The target was L-rhamnose mutarotase.

Target sequence: MQRVCFLLKVRRDRIAEYRERHAAVWPEMCEALSATGWHNYSLFLRDDGLLVGYLETEDFAAARSGMEATEVNARWQAEMGPLFESLDGDRPDEAMKPLTEVFHLA

Starting nanobody, numbered sequentially along the chain: EVKLVESGGGLVQPGGSLRLSCAASGFTFRGYIMGWYRQTPGKQRDLVADIYNNGDEDYGDSVKGRFTISRDNTKNTVYLQMNSLKPEDTAVYYCAAYQYFLGYLYYWGQGTQVTVSS

Structure prediction before any mutation:
Amino acid sequence: MQRVCFLLKVRRDRIAEYRERHAAVWPEMCEALSATGWHNYSLFLRDDGLLVGYLETEDFAAARSGMEATEVNARWQAEMGPLFESLDGDRPDEAMKPLTEVFHLA
Amino acid sequence: EVKLVESGGGLVQPGGSLRLSCAASGFTFRGYIMGWYRQTPGKQRDLVADIYNNGDEDYGDSVKGRFTISRDNTKNTVYLQMNSLKPEDTAVYYCAAYQYFLGYLYYWGQGTQVTVSS
């Protein structure tokens, strides 16, 4: 089981919409996440739009590929993509790496 | 298999125009933000333009007013119309596709060379 933590950035002027949309994430989206191996998936939002994602999974690459293949993810991404912006203005491939885990207590 | 294939690069004189195309396959195109980046030797890739799933566009400061990004979801293609080209626009231009929410998921094309010179 891998523990995965990553960062995203919600546009400051879209934070209220982001919160509203995530108060009732589509049941089909939740089902797809579970079926593709996303467990204990939490999103934490700071007041400036910094978003911390945490999940547990057997294989993160497989979990992401599984979600990418679903139609519900395509619909969700079409609606949610505009709420995000690049973290620090970096290239997508540099901003997309999970954080390094430096401590864990069971 | 995901593929992003750029075309339309070449040599053009200052003040000229070029239109880049990027044909995408292997993923659900409308679920992705599409973008163009460029890179000169020894430097990082810089954002040129993004076009979001809903059609919203963002541009790098140096290209605003000269370049226009567009997408055709029926042809799975993103375009970059480049007008009023300058020597400093010389670079390799890369097509990119990416998503947020799932910890970023991204793909790059192999790049197409644009050279602006007399």

All structures and binding outcomes described here were computed, not measured.

The first design made the edit F101R in the binder's CDR3, and owing to it the predicted complex weakened greatly. F101 had rested against target residues M29, Y41, L43 and W76, with a backbone hydrogen bond to Y41. The arginine variant could not be placed reliably, but burying a charge among these largely nonpolar side chains was a likely cost. The starting sequence was retained.

Introducing Y100Q and Y104P together in CDR3 gave a large decline in predicted binding. Y100 had packed against the target's L8, F84 and E85 and formed hydrogen bonds with Q77 and S86. Y104 had lain against the target's A95 and M96, its backbone bonded to R64. No dependable pose emerged. Losing the aromatic rings or constraining the loop with proline could each have mattered, and the two edits could not be judged apart.

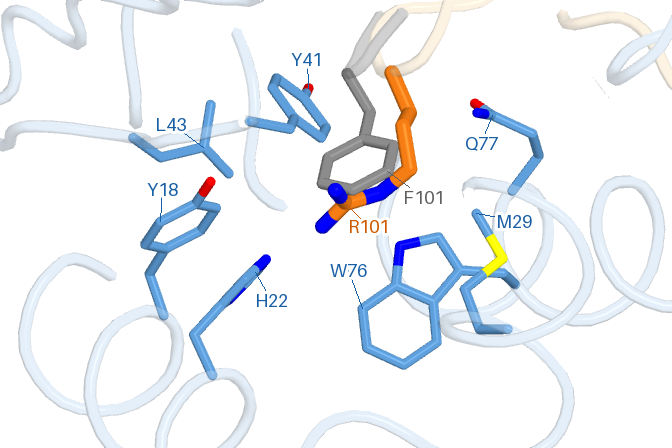
F101R among target residues H22, M29, Y41, L43 and W76, with the old side chain in gray, the new one in orange and the target's residues in blue. Dashes in these pictures mark polar contacts in a single prediction; the description keeps to bonds found in a majority of the models.



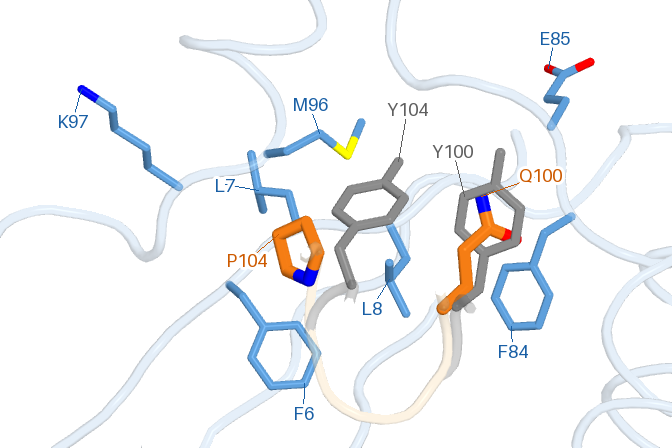
Y100Q and Y104P beside target residues F6, L8, F84, E85 and M96.

In terms of predicted binding, Y52T in CDR2 was a step backward from the starting sequence, still the best design so far. The tyrosine had hydrogen-bonded to the target's R11 and covered G81 and P82. Threonine kept only the contact with P82, which suggested that it was too short to span this patch despite having a hydroxyl of its own.

The variant combining Y32N in CDR1 with G103I in CDR3 had a lower estimated affinity than the best design so far. Y32 had packed against and hydrogen-bonded to the target's E68, while G103 had only grazed the target's F6, R64 and M96. Without a trustworthy pose, it remained unclear whether the cost lay in losing the tyrosine or in crowding the space around the glycine.

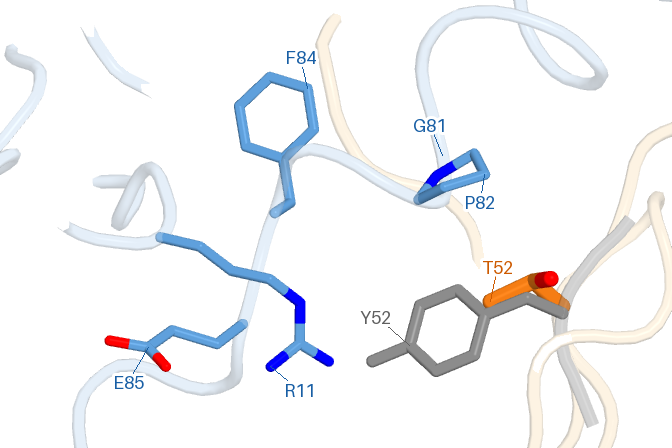
Y52T beside target residues R11, G81 and P82.



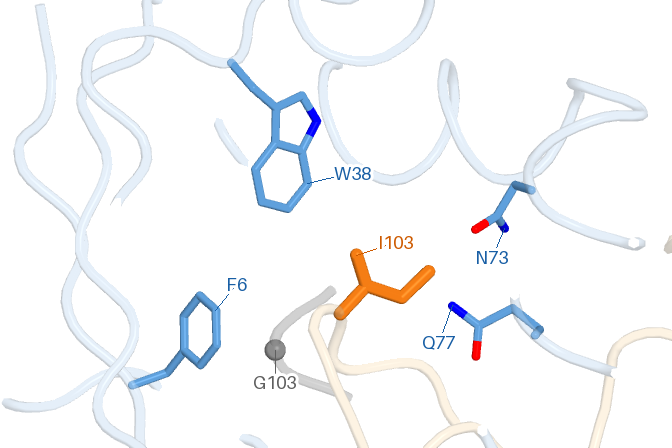
G103I, laid onto the earlier design's pose, with target residues F6, W38, N73 and Q77.

With T28I in CDR1 and Y98N in CDR3, the complex was predicted to form more readily. T28 had touched only the target's A74, whereas isoleucine also reached A69, T70 and E71. Y98 had leaned on the target's P92, and asparagine found no lasting partner. The broader packing at binder position 28 was a plausible source of the gain, although this design did not isolate it. Both edits were carried forward.

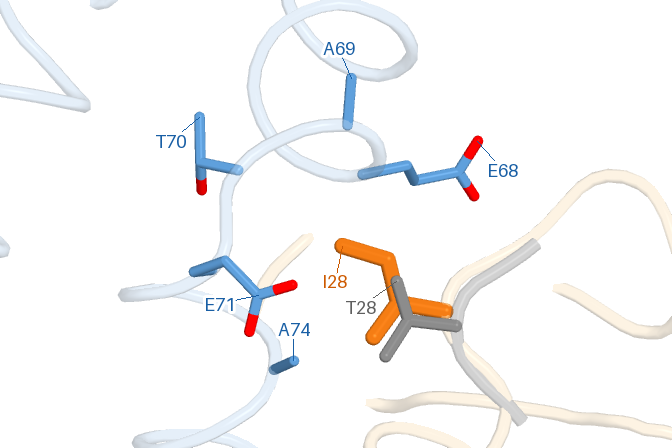
T28I beside target residues A69, T70, E71 and A74.

Owing to L102K in CDR3, the modelled complex weakened. Leucine had sat against the target's W38 and M67. Lysine kept W38 and lay along R64 but left M67, and the neighbouring binder residues Y100 and F101 lost their backbone hydrogen bonds to the target. The indole and methionine surface probably suited a nonpolar side chain better than a charged one.

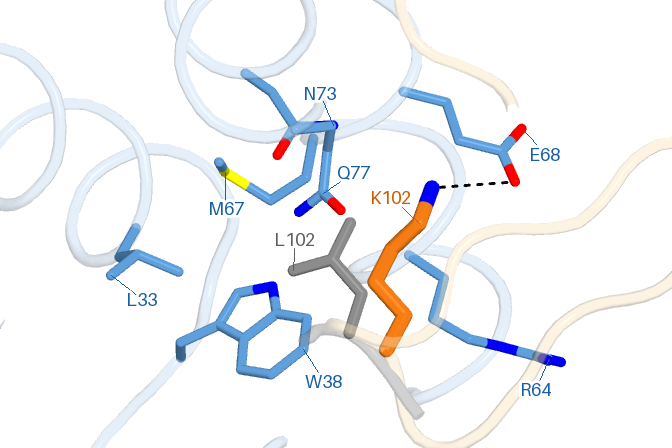
L102K among target residues L33, W38, R64 and M67.

Introducing N54S in CDR2 and G103V in CDR3 brought a decline in predicted binding. Binder position 54 traded packing on the target's P82 for a hydrogen bond to E85. Where glycine had lightly brushed the target's F6 and L8, valine met W38 and M67, and the binder shifted its pose. A branched side chain may have forced that movement, but neither edit was tested alone.

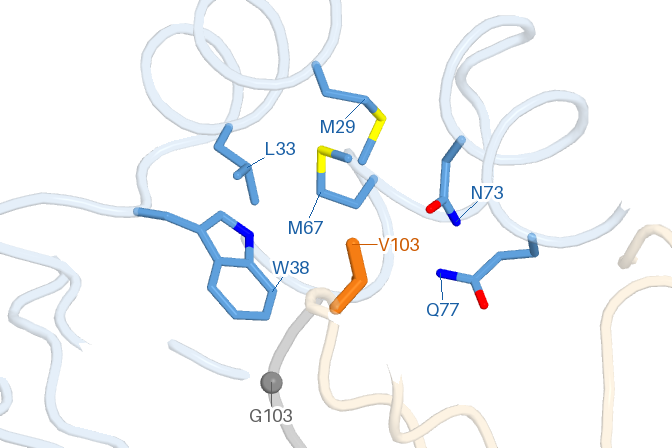
G103V, with the old binder laid onto the new pose, near target residues L33, W38 and M67.

The F101V variant's affinity was estimated to be close to that of the best design so far. Valine gave up the target's M29, Y41, L43 and W76, along with the backbone bond to Y41, and settled against Q77, M80 and F84. One set of mostly nonpolar contacts appeared to compensate for another, so a ring did not seem essential here. The edit was not kept.

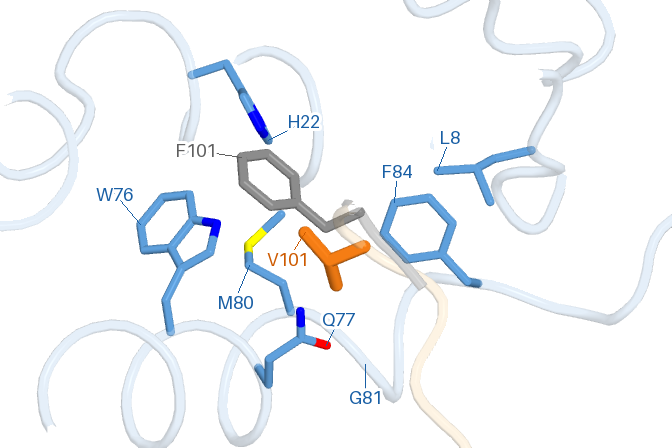
F101V among target residues W76, Q77, M80 and F84.

In terms of predicted binding, Y106A in CDR3 was an improvement over the best design so far. The tyrosine had rested on the target's P92, while alanine made no persistent contact, and the adjacent binder residue L105 regained packing on the target's E68. Removing the ring may have let the loop settle better, though the contacts did not fully explain the gain. Y106A was carried forward with T28I and Y98N.

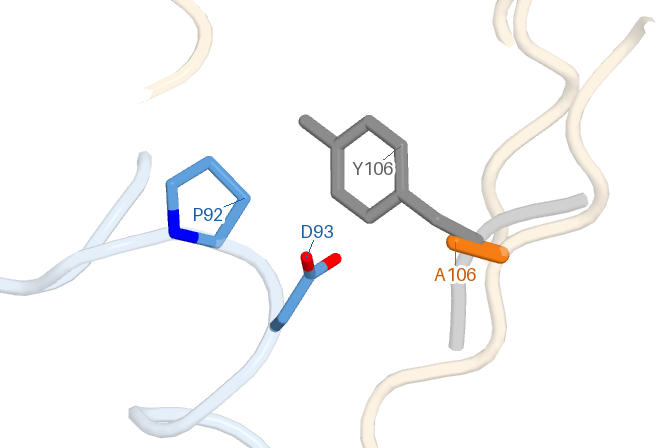
Y106A beside target residues P92 and D93.

When the binder underwent Y100R and Y104L, its complex was expected to form less readily. Arginine preserved the packing on the target's L8 and F84 and the backbone bond to Q77. Leucine likewise preserved the contact with the target's M96 and the backbone bond to R64. These unchanged partners offered no explanation for the loss, and no way to assign it to either edit.

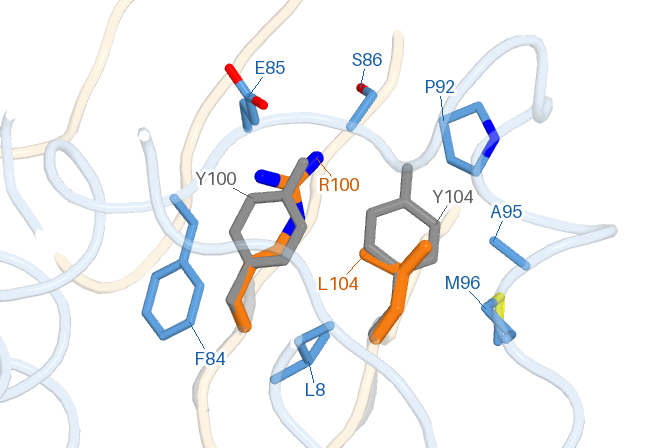
Y100R and Y104L with target residues L8, F84, E85 and M96.

Owing to I28T, which restored the starting residue in CDR1, the predicted complex weakened sharply. Threonine hydrogen-bonded to the backbone of the target's E68 in place of isoleucine's packing on E71 and A74. The binder's L105 and Y107 also lost their hold on E68. This isolated position 28 and suggested that nonpolar bulk against this stretch of the target was worth more than the new polar bond.

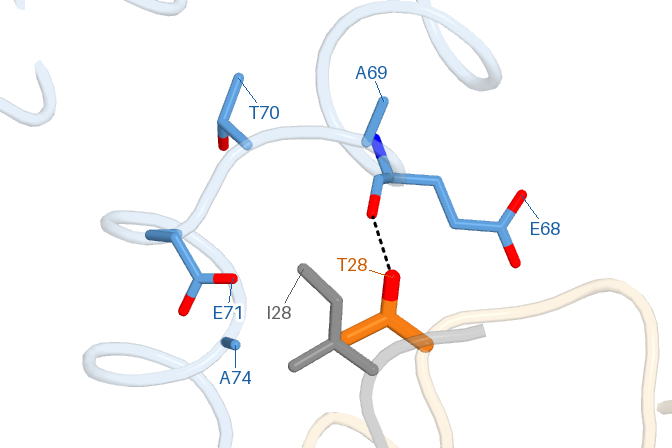
I28T beside target residues E68, E71 and A74.

Introducing Y52D in CDR2 produced a steep decline in predicted binding. Tyrosine had bonded to the target's R11 while lying over G81 and P82, and the aspartate variant had no reliable pose. Although a carboxylate can pair with arginine, aspartate resembled threonine in lacking the reach and flat surface that this site seemed to need.

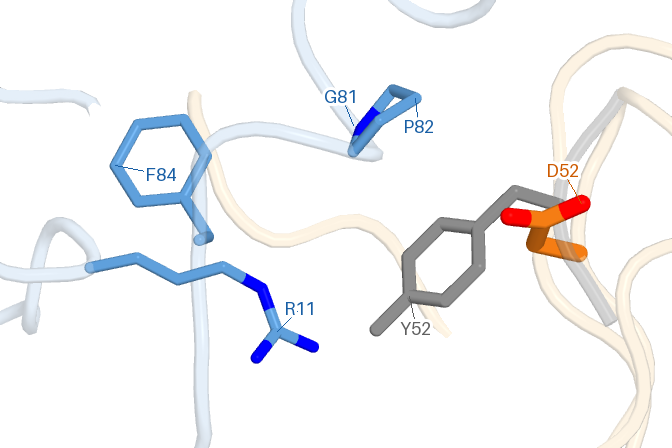
Y52D beside target residues R11, G81, P82 and F84.

For predicted binding, Y100L in CDR3 was a long step backward from the best design so far. Y100 had fitted against the target's L8 and F84, with its backbone bonded to Q77. The leucine variant's placement was too uncertain to interpret. Hydrophobicity alone was apparently insufficient, and the length or flat shape of tyrosine may have mattered.

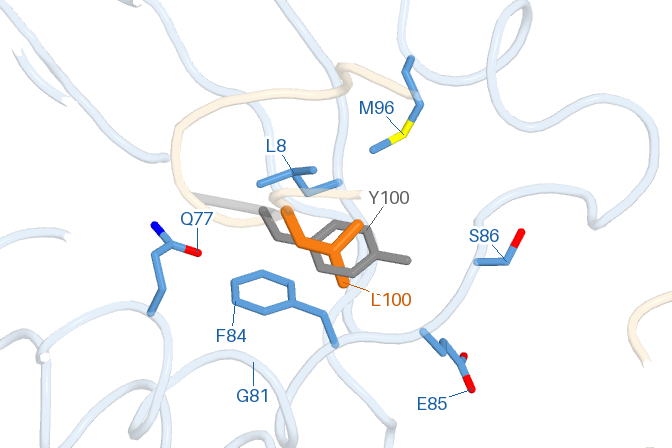
Y100L among target residues L8, Q77, F84 and E85.

The affinity of the D58Y variant, edited in CDR2, was estimated to be about that of the best design so far. A salt bridge to the target's R11 gave way to packing on the same arginine. Aromatic rings can lie favorably against a guanidinium group, so one interaction may have stood in for the other. The binder kept D58.

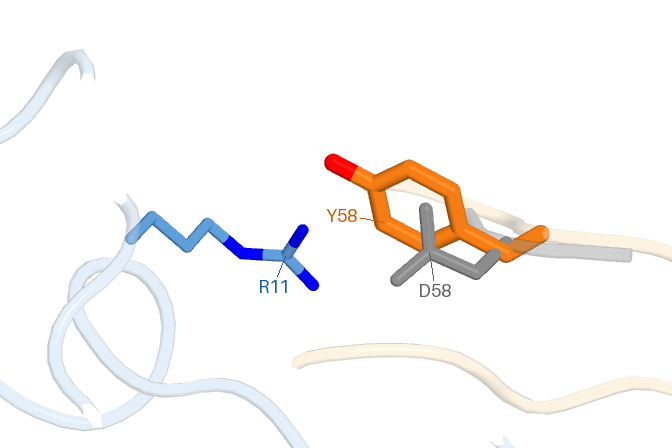
D58Y beside target residue R11.

With G103L in CDR3, the complex was predicted to form far less readily. Glycine had only skimmed the target's F6, L8 and R64, whereas leucine pressed against F6 and F60, so added contact did not mean a better design. Every design that replaced this glycine fared worse, and this one isolated the edit. The loop probably needed either glycine's small size or its backbone freedom.

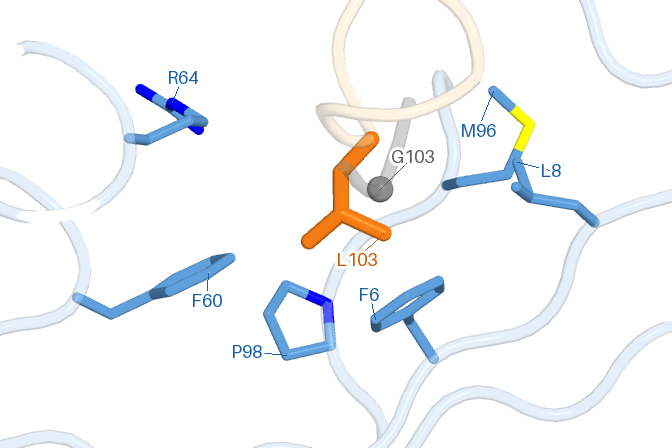
G103L among target residues F6, L8, F60 and R64.

After N98F in CDR3, the modelled complex held together much as before. Neither asparagine nor phenylalanine kept up a contact with the target, which was consistent with this position contributing little to the interface. The binder kept N98.

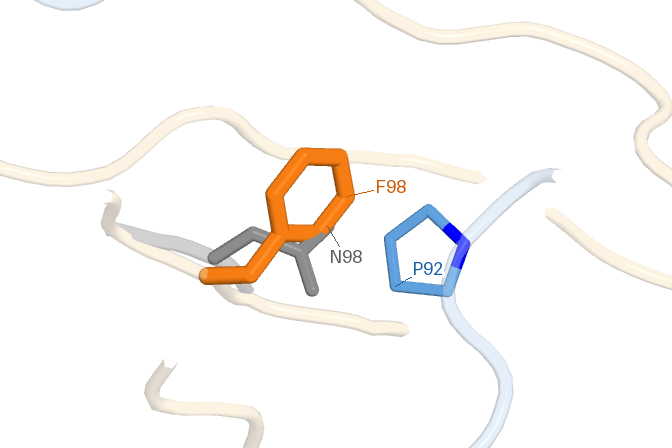
N98F near target residue P92.

Introducing F101Y in CDR3 gave an improvement in predicted binding. Tyrosine retained the packing on the target's M29, L43 and W76 and the backbone bond to Y41. It no longer packed on Y41, but reached H22, M80 and F84 and formed a hydrogen bond to H22. The hydroxyl seemed to have found a polar partner within a mostly nonpolar pocket, outweighing the hydrogen bonds lost by the binder's Y32 and Y100. The edit was carried forward.

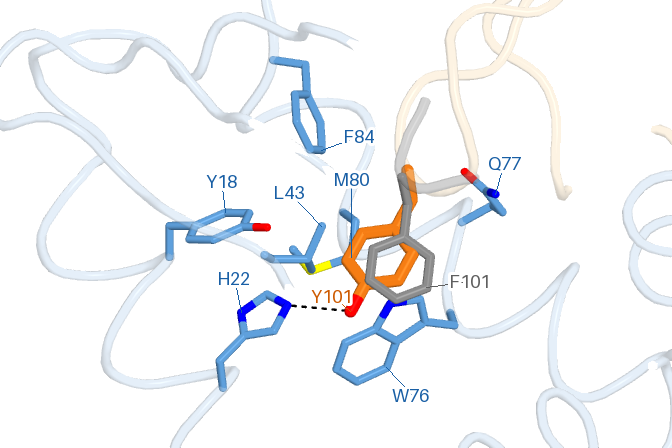
F101Y among target residues H22, L43, W76, M80 and F84.

In terms of predicted binding, Y101W with L102E was a major step backward from the best design so far. Tryptophan lost the bonds to the target's H22 and Y41 and lay against M29, L33, W76 and Q77, with a backbone bond to Q77. Glutamate left the target's W38 and M67 for L33. An oversized ring and a charge on a nonpolar surface were both plausible causes, the latter in keeping with L102K, but their effects were not separated.

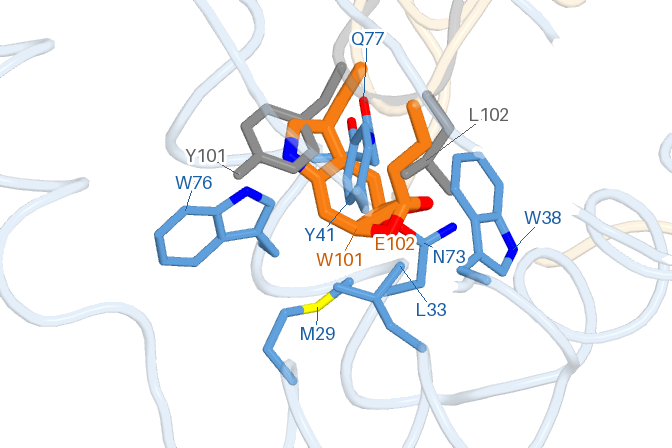
Y101W and L102E among target residues M29, L33, W38, W76 and Q77.

The Q99F variant's affinity was estimated to be far lower than that of the best design so far. This CDR3 glutamine had lain against the target's Q77, and in some earlier designs had hydrogen-bonded to N73. No convincing pose was obtained with phenylalanine, so a poor fit of the rigid ring against this polar helix surface remained only an inference.

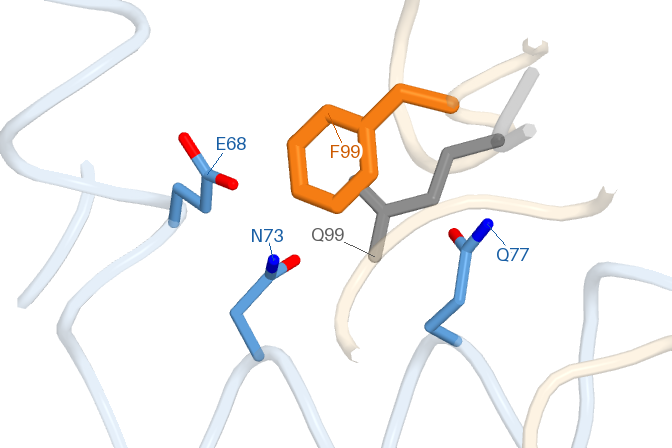
Q99F beside target residues E68, N73 and Q77.

The best design overall carried T28I, Y98N, F101Y and Y106A. It was predicted to bind far better than the start, with moderate confidence in its modelled interface.

Final sequence: EVKLVESGGGLVQPGGSLRLSCAASGFIFRGYIMGWYRQTPGKQRDLVADIYNNGDEDYGDSVKGRFTISRDNTKNTVYLQMNSLKPEDTAVYYCAANQYYLGYLAYWGQGTQVTVSS

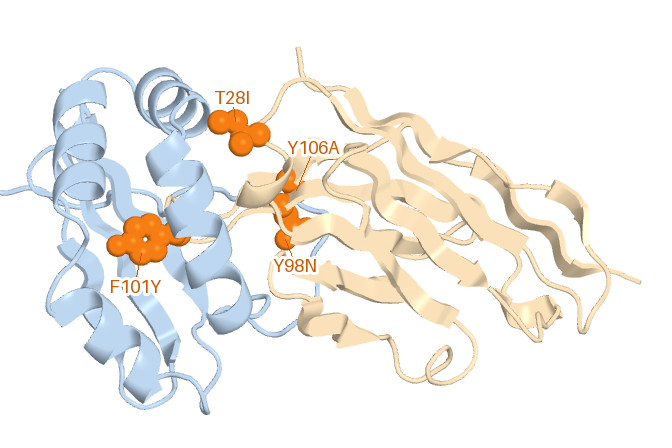
The whole final complex, with the target in pale blue, the binder in pale orange and the side chains changed by T28I, Y98N, F101Y and Y106A as orange spheres.

Against this target, the predictions favored an interface carried by binder positions 99 to 103 in CDR3. They preferred glutamine at 99 against the target's Q77, tyrosine at 100 against L8 and F84, leucine at 102 against W38 and M67, and glycine at 103. Position 101 accepted phenylalanine or valine but did best with tyrosine, which combined nonpolar packing with a bond to the target's H22. Outside that loop, they favored isoleucine at 28 against the target's E71 and A74, and tyrosine at 52 spanning R11, G81 and P82. Binder positions 58 and 98 tolerated the aromatic replacements tried, and 106 did better with a small side chain. The predictions argued against charge at 101 or 102, added bulk at 103, short polar residues at 28 or 52, phenylalanine at 99 and replacing the tyrosine at 100.